The target is GrpE, an HSP-70 cofactor from Alphaproteobacteria.

Target sequence: MIFVAGTMTMNPEIIDDFKAEVAAMVDKVRAEDGCLHYSLLVEDADKGLVNVLEKWRDDDALLVHFGQPWIMAFFEKFFPHMQDTTVKVFDISGERPLPGSE

Starting binder, a nanobody numbered sequentially along its chain: DVQLVESGGGLVQAGGSLRLSCAASGFTLNDFLMYWGRQAPGKGREWVSGIMPNSDRTAYAKSVKGRFTISRDNAKNTLYLQMNNLKPEDTALYYCARMSFGPGPGIYWGQGTQVTVSS

Here is the predicted structure of the unmutated complex.
């Protein structure tokens, strides 16, 4: 199980278009085999700051996701506007409940 | 400059094999997410296979899984696609691509090499 997590910063001028494109595709991403969670959430539109949290079953699922034609088109549209990123892939050994929730 | 140059395409009979090469220059291939894609006449680009940076973790499109193998040779800075049991529907212009989320973000495409599979 893996997380894709961090932040990215992009040109604020494109942020509304970014939000609209994410909203249009998110259900399709979440229906992909091995997608366990998917969120690209704008934290601060004026700074172009986006929070990324994704959960995938494995690297196979993630690689297939990156290869989807509509995902590649999404990346081609928005990558020229990206300024900084801290997004990384994290290998996760397991899950446990928050203390007292179970 | 980032350059990707594909080679190894050609005419092959159905059931045959080809090995495609993608020579990379201007960057270290092993540091990036690398893909093979293809485009048949009159169709959109189709993803074929990918390989993770700094690992042997790979994935394949359903239509080629079990027949095609992606690999890289770090000493030669070259990506490969071994294609076995080729079918007429595999006929396409084959591209390699580099995806970067870090320095120089974006997708960089090669010019492609033609594969033609005769019946």
């Amino acid at each position: 199980m893996i997380f894709v997590a961090g932040t990215m910063t992009m040109n604020p001028e494109i942020i509304d278009d970014f939000k609209a494109e994410v909203a249009a595709m998110v259900d399709k991403v979440r229906a992909e085999d091995g997608c366990l969670h998917y969120s690209l959430l704008v934290e601060d539109a004026d700074k172009g700051l986006v929070n990324v949290l994704e959960k995938w079953r494995d690297d196979d699922a993630l690689l297939v996701h990156f290869g989807q034609p509509w995902i590649m088109a999404f990346f081609e549209k928005f990558f020229p506007h990206m300024q900084d990123t801290t997004v990384k892939v994290f290998d996760i050994s397991g899950e446990r409940p928050l203390p007292g929730s179970e | 400059d980032v350059q990707l140059v594909e080679s190894g395409g050609g005419l092959v009979q159905a059931g045959g094999s080809l090995r495609l090469s993608c020579a990379a220059s201007g960057f270290t291939l092993n540091d990036f997410l690398m893909y093979w894609g293809r485009q048949a006449p009159g169709k959109g680009r189709e993803w074929v296979s990918g390989i993770m940076p700094n690992s042997d973790r790979t994935a394949y499109a359903k239509s080629v899984k079990g027949r095609f193998t992606i690999s890289r040779d770090n000493a030669k800075n070259t990506l490969y696609l071994q294609m076995n049991n080729l079918k007429p529907e595999d006929t396409a212009l084959y591209y390699c691509a580099r995806m970067s989320f870090g320095p120089g973000p974006g997708i960089y495409w090669g010019q492609g090499t033609q594969v033609t599979v005769s019946s």

Every binding outcome here is computed from a predicted structure, and neither structures nor outcomes are measured.

Q: How would you characterise the effect of the binder changes G50L/G106W?

A: Unfavourable: predicted binding suffers relative to the parent sequence, meaning the best design so far. Binder G50 in CDR2 and G106 in CDR3 graze target L63 and F79, respectively. Bulky replacements may crowd these spots, but the design cannot be placed reliably on the target. The parent sequence stays, as it does unless a design improves on it.

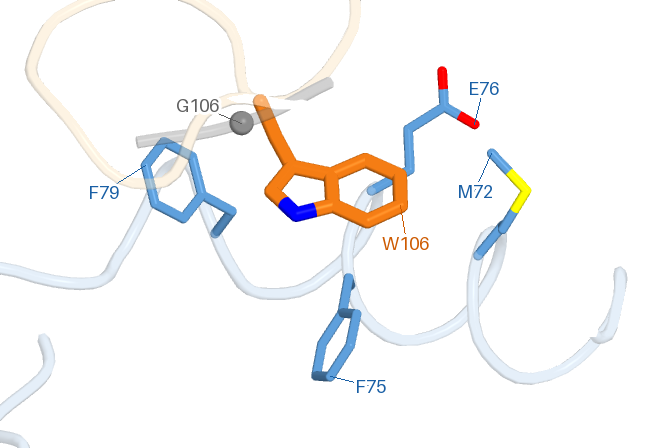
G106W beside target M72, F75, E76 and F79, with the old side chain gray, the new one orange and target residues blue. Throughout, dashed lines are the polar contacts of just the one model drawn; the text counts only contacts that most of the models share.

Q: Does G104K/P105G favour or disfavour binding?

A: It is predicted to do neither. In CDR3, binder G104 has no steady contact, and lysine only brushes target M82. Binder position 105 stays marginally in touch with target F79, while framework W47 loses target L63. Neither change builds substantial packing, which may explain the indifference.

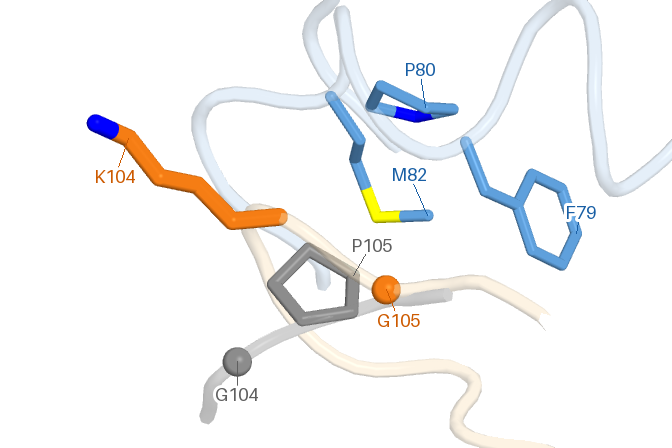
G104K/P105G with target F79, P80 and M82.

Q: Is M52L/S100R neutral as far as binding goes?

A: Yes, neutral in the prediction. Leucine at CDR2 position 52 keeps methionine's contacts with target D59 and L63 but drops L62. Arginine at CDR3 position 100 skims target F79, as serine does. Elsewhere, binder Y35 gains target L63 and G67 while binder A59 loses target D60, so gains and losses may cancel.

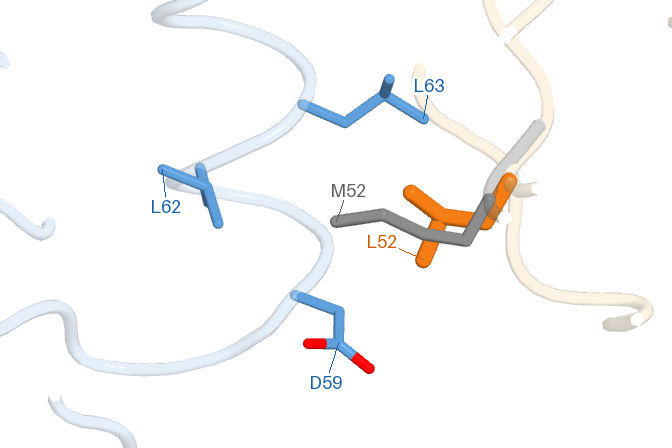
M52L with target D59, L62 and L63.

Q: If you try Y35V/I51L, what outcome do you anticipate?

A: Essentially no change in computed binding. Binder Y35 in CDR1 hydrogen-bonds to the backbone of target F66 and lies against F66 and M72, whereas the shorter valine holds no steady contact. CDR2 position 51 grazes target L63 either way. The contacts do not explain why losing the tyrosine costs so little.

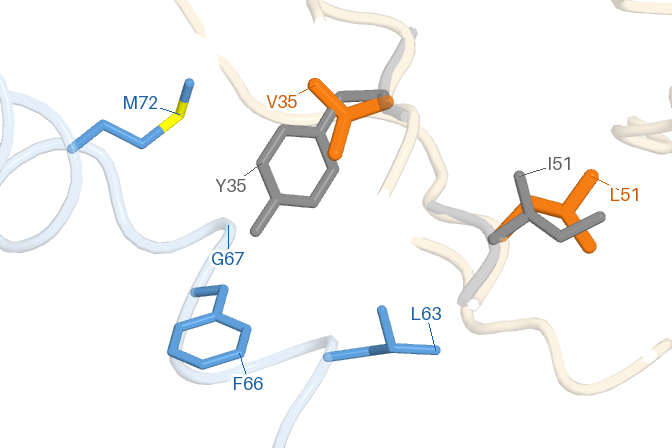
Y35V/I51L with target L63, F66, G67 and M72.

Q: What is the effect of Y35D/F101Y on binding?

A: Neutral: modelled binding is unaltered. Aspartate also gives up the contacts of binder Y35. Tyrosine at CDR3 position 101 keeps an aromatic ring against target F66, F75 and F79. Binder P103 picks up target M82, Q83 and D84, possibly compensating.

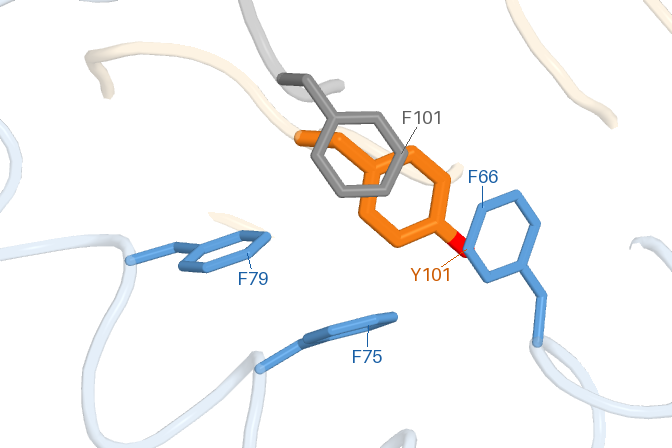
F101Y with target F66, F75 and F79.

Q: Is binding favoured or disfavoured by A59M/G106L?

A: Disfavoured, according to the prediction. Methionine at CDR2 position 59 adds target V64 to alanine's partners, D60 and L63. Binder L106 presses against target F75 and F79, where glycine hardly reaches. However, the binder shifts, and its L33, W47 and M52 lose target F66, L63 and D59, respectively. The added bulk seems to come at the expense of existing packing.

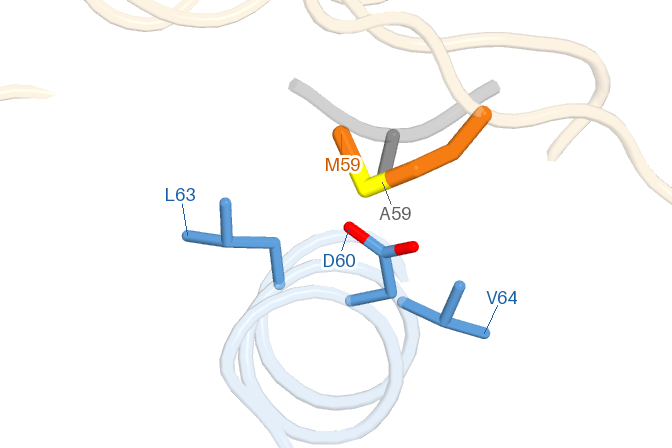
A59M with target D60, L63 and V64.

Q: Does S100G/G104R count as neutral for binding?

A: Yes, it is predicted to be neutral. Binder position 100 still only brushes target F79, and arginine at 104, like glycine, finds no lasting partner. These CDR3 side chains appear peripheral.

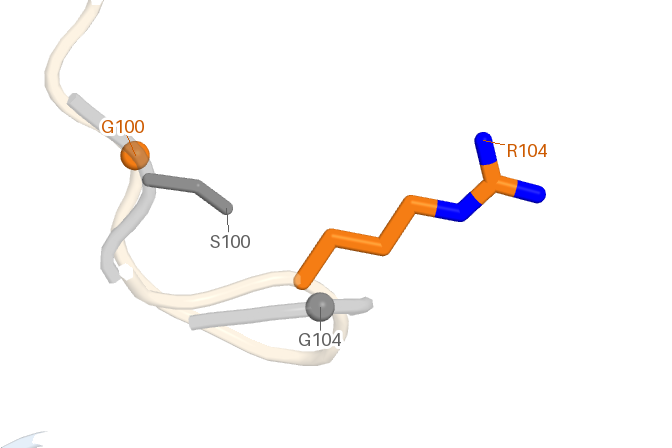
S100G/G104R, with no target residue near enough to draw.

Q: What would you expect from trying R57K/S100T?

A: About the same predicted binding. Lysine at CDR2 position 57 still rests against target D59 but loses arginine's salt bridge to it, suggesting that the bridge is dispensable here. Threonine at binder position 100 keeps serine's faint contact with target F79.

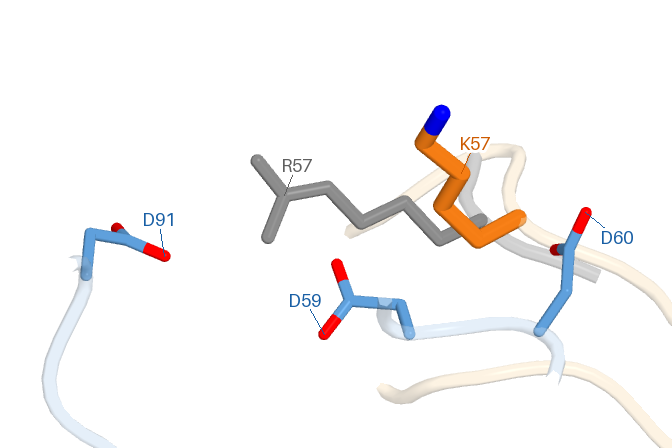
R57K with target D59, D60 and D91.

Q: How does Y35K/G106N affect binding?

A: Very unfavourably: predicted binding suffers badly. The parent sequence has Y35 against target F66 and M72, and G106 near target F79; this design has no dependable placement. Burying lysine's charge or fitting asparagine beside the phenylalanine may be costly. Charge alone is an incomplete explanation, since the Y35D design holds up.

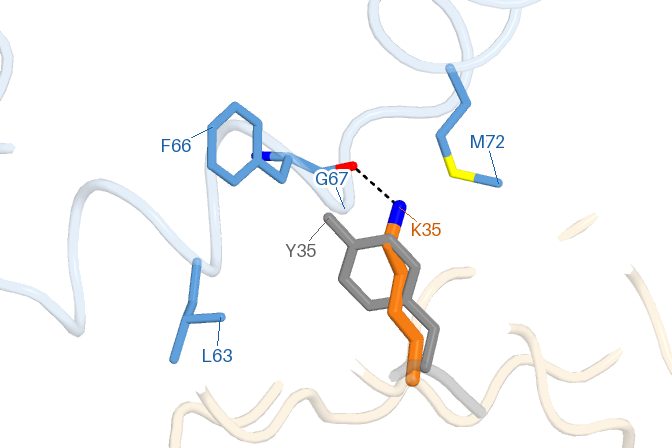
Y35K with target L63, F66, G67 and M72.

Q: Does T58A/F101M work for or against binding?

A: Neither, as modelled. CDR2 position 58 remains at the fringe of target D60 and L63. Methionine at binder position 101 retains phenylalanine's contacts with target F66, F75 and F79, so this aromatic patch apparently accepts a flexible hydrophobic chain as well as a ring.

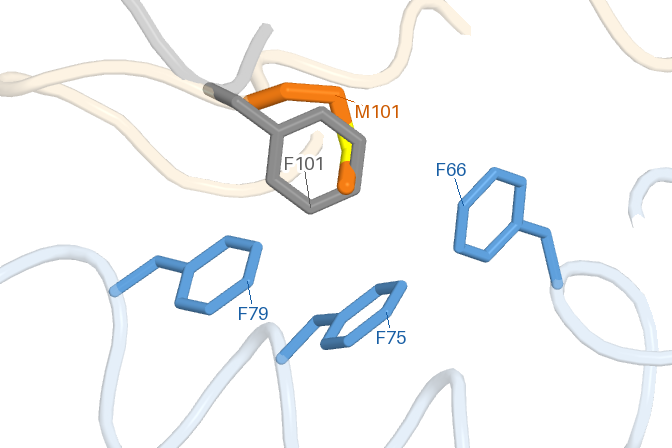
F101M with target F66, F75 and F79.

Q: Is A59W/S100F a neutral pair of changes?

A: No, it is predicted to be detrimental. Binder A59 sits against target D60 and L63, and binder S100 grazes target F79. The replacements' contacts are uncertain because the design has no reliable placement. Tryptophan may be too large, consistent with the A59M design, though neither design isolates position 59.

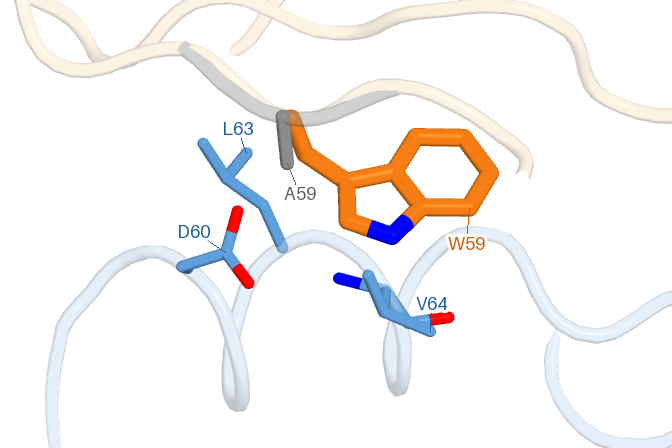
A59W laid onto the parent sequence's pose, with target D60, L63 and V64.

Q: If you put Y35R/R57T into the binder, what happens?

A: A steep decline in predicted binding. The changes remove the tyrosine lying against target F66 and M72 and the arginine paired with target D59, and no trustworthy arrangement emerges. As with Y35K, a long, positively charged side chain may suit this hydrophobic surface poorly, but R57T could contribute.

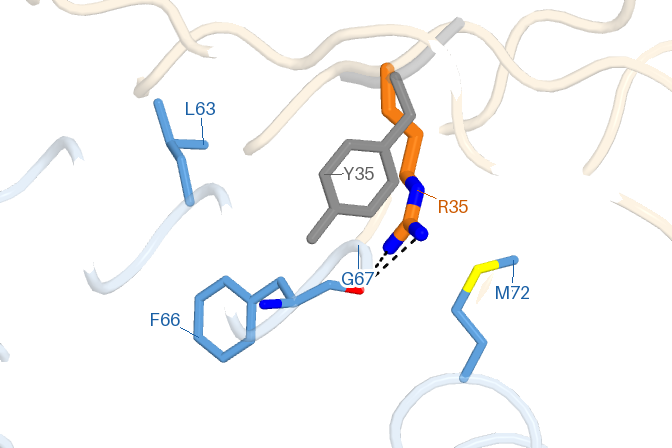
Y35R with target L63, F66, G67 and M72.

Q: How would you describe the effect of M52A/G102S?

A: Favourable: predicted binding improves. Binder M52 lies against target D59, L62 and L63, whereas alanine only skims L63. CDR3 position 102 has no steady contact before or after. Binder Y35 now hydrogen-bonds to the backbone of target L63 and gains packing against L63 and G67, although binder L33 and W47 lose that leucine. A smaller residue 52 may let the target helix settle differently, but the credit belongs to the pair. Both changes enter the parent sequence.

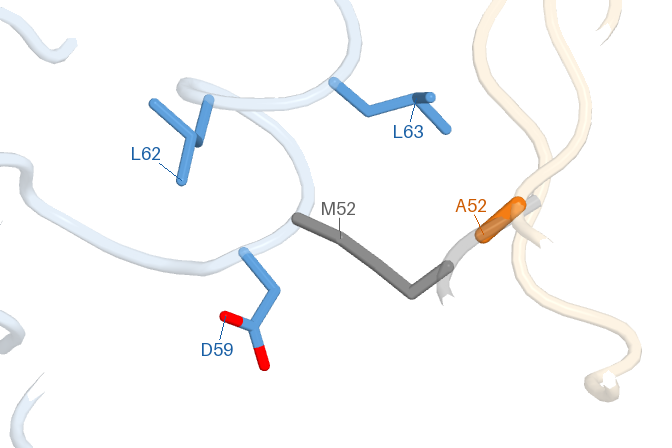
M52A with target D59, L62 and L63.

Q: Would Y35L/G106V favour or disfavour binding?

A: It strongly disfavours predicted binding. Binder Y35 now nestles among target L63, F66, G67 and M72, and leucine cannot supply its hydrogen bond. Valine adds a branched side chain where glycine grazes target F79. Either could be responsible, and the modelled complex is too uncertain to show new contacts.

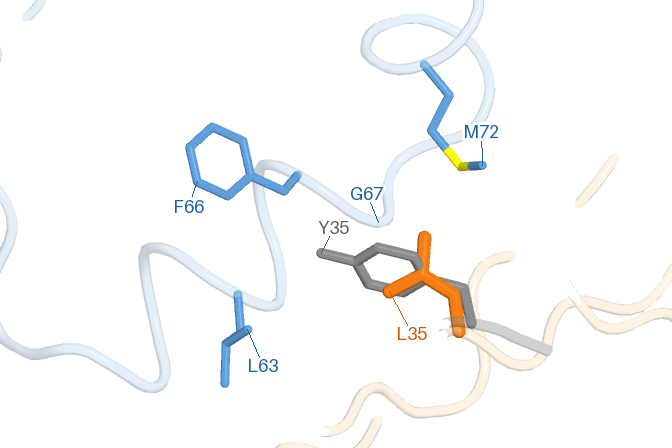
Y35L with target L63, F66, G67 and M72.

Q: As far as binding goes, is Y35L/I107R neutral?

A: No, it is highly detrimental in the prediction. Besides losing the tyrosine, the binder trades CDR3 I107, which contacts target M72 and E76, for a long, charged residue. Arginine might in principle pair with that glutamate, but no credible placement results. Y35L recurs from the previous design, making it a suspect without isolating it.

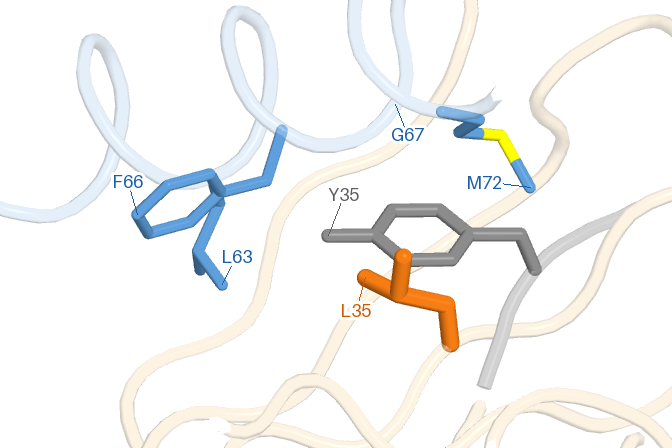
Y35L amid target L63, F66, G67 and M72.

Q: What outcome do you anticipate for M99F/I107V?

A: An improvement in computed binding. In CDR3, F99 keeps methionine's contacts with target F66, M72 and F75 and adds F79. Binder V107 retains target M72 and E76 and also reaches F79, while binder A97 gains target M72. A ring plausibly suits this phenylalanine-rich patch, with the smaller valine perhaps making room. Both changes are carried forward.

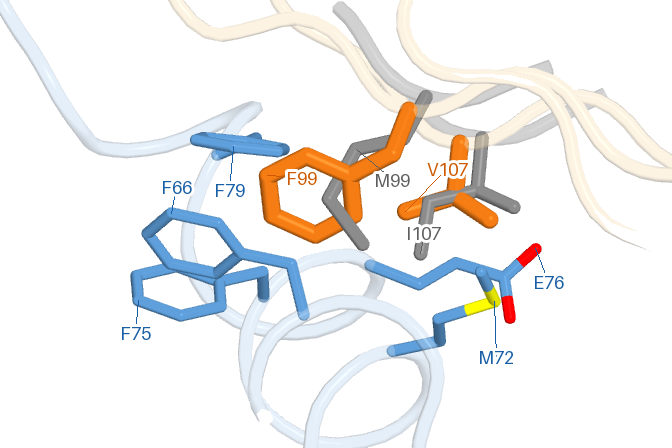
M99F/I107V with target F66, M72, F75, E76 and F79.

Q: What effect does L33M/G106A have on binding?

A: A favourable one: modelled binding improves. In CDR1, L33 contacts target F66, and the longer, flexible methionine spans both F66 and L63. Alanine at binder position 106 merely brushes target F79, like glycine. The contacts point towards L33M, although the changes are not tested separately. Both join the parent sequence.

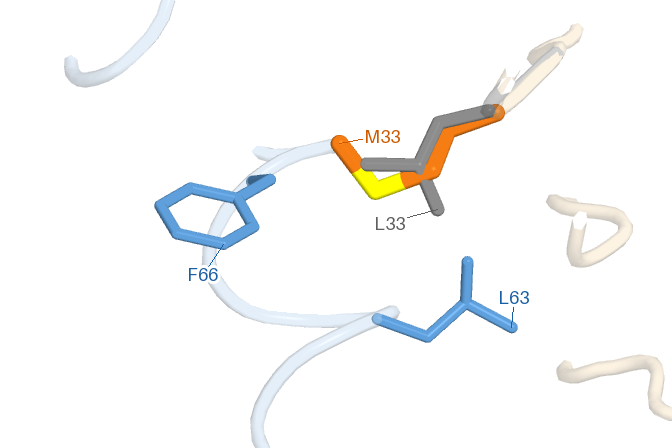
L33M with target L63 and F66.

Q: Does M33D/P105W help or hinder binding?

A: It is predicted to hinder it. Aspartate at binder position 33 keeps target L63 but loses F66, and binder A52 loses target L63. Tryptophan at binder position 105 extends proline's contact with target F79 to M82, D84 and T85. A likely reading is that extra packing at the edge cannot offset a short, charged residue on the hydrophobic centre.

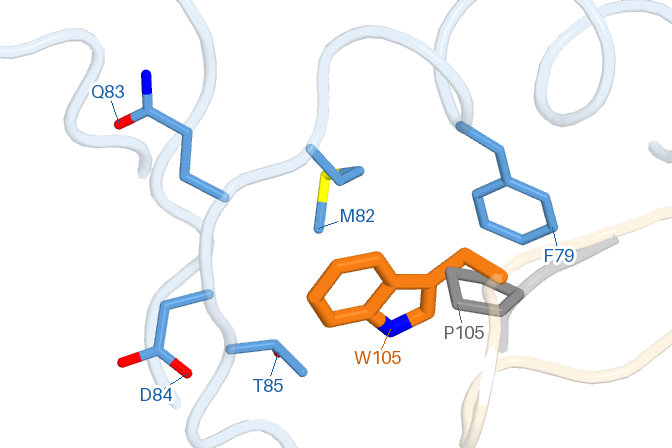
P105W with target F79, M82, Q83, D84 and T85.

The best design overall carries L33M/M52A/M99F/G102S/G106A/I107V. It has a confidently modelled interface and is predicted to bind far better than the starting binder.

Final sequence: DVQLVESGGGLVQAGGSLRLSCAASGFTLNDFMMYWGRQAPGKGREWVSGIAPNSDRTAYAKSVKGRFTISRDNAKNTLYLQMNNLKPEDTALYYCARFSFSPGPAVYWGQGTQVTVSS

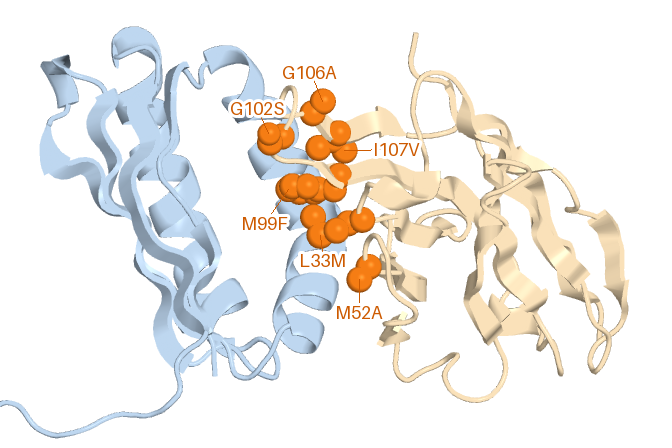
The whole final complex, with the target pale blue, the binder pale orange and side chains that differ from the start as orange spheres.

The predictions favour a binder that covers the target's hydrophobic helical surface at L63, F66, M72, F75 and F79. On the binder, that means a flexible hydrophobic M33 across target L63 and F66, and a Y35 that combines packing with a hydrogen bond to the target backbone. CDR3 does well with aromatic F99, compact V107, and phenylalanine, tyrosine or methionine at 101. Around these, framework R45, W47 and W109 add packing, and binder R57 forms a salt bridge with target D60, though lysine is tolerated in the starting binder.

The favoured designs keep binder positions 50, 52, 59 and 106 small. Since changes come in pairs, the cautions are inferences: avoid bulk at 50 and 59, anything larger than alanine at 106, aspartate at 33, arginine at 107, and lysine, arginine or leucine at 35.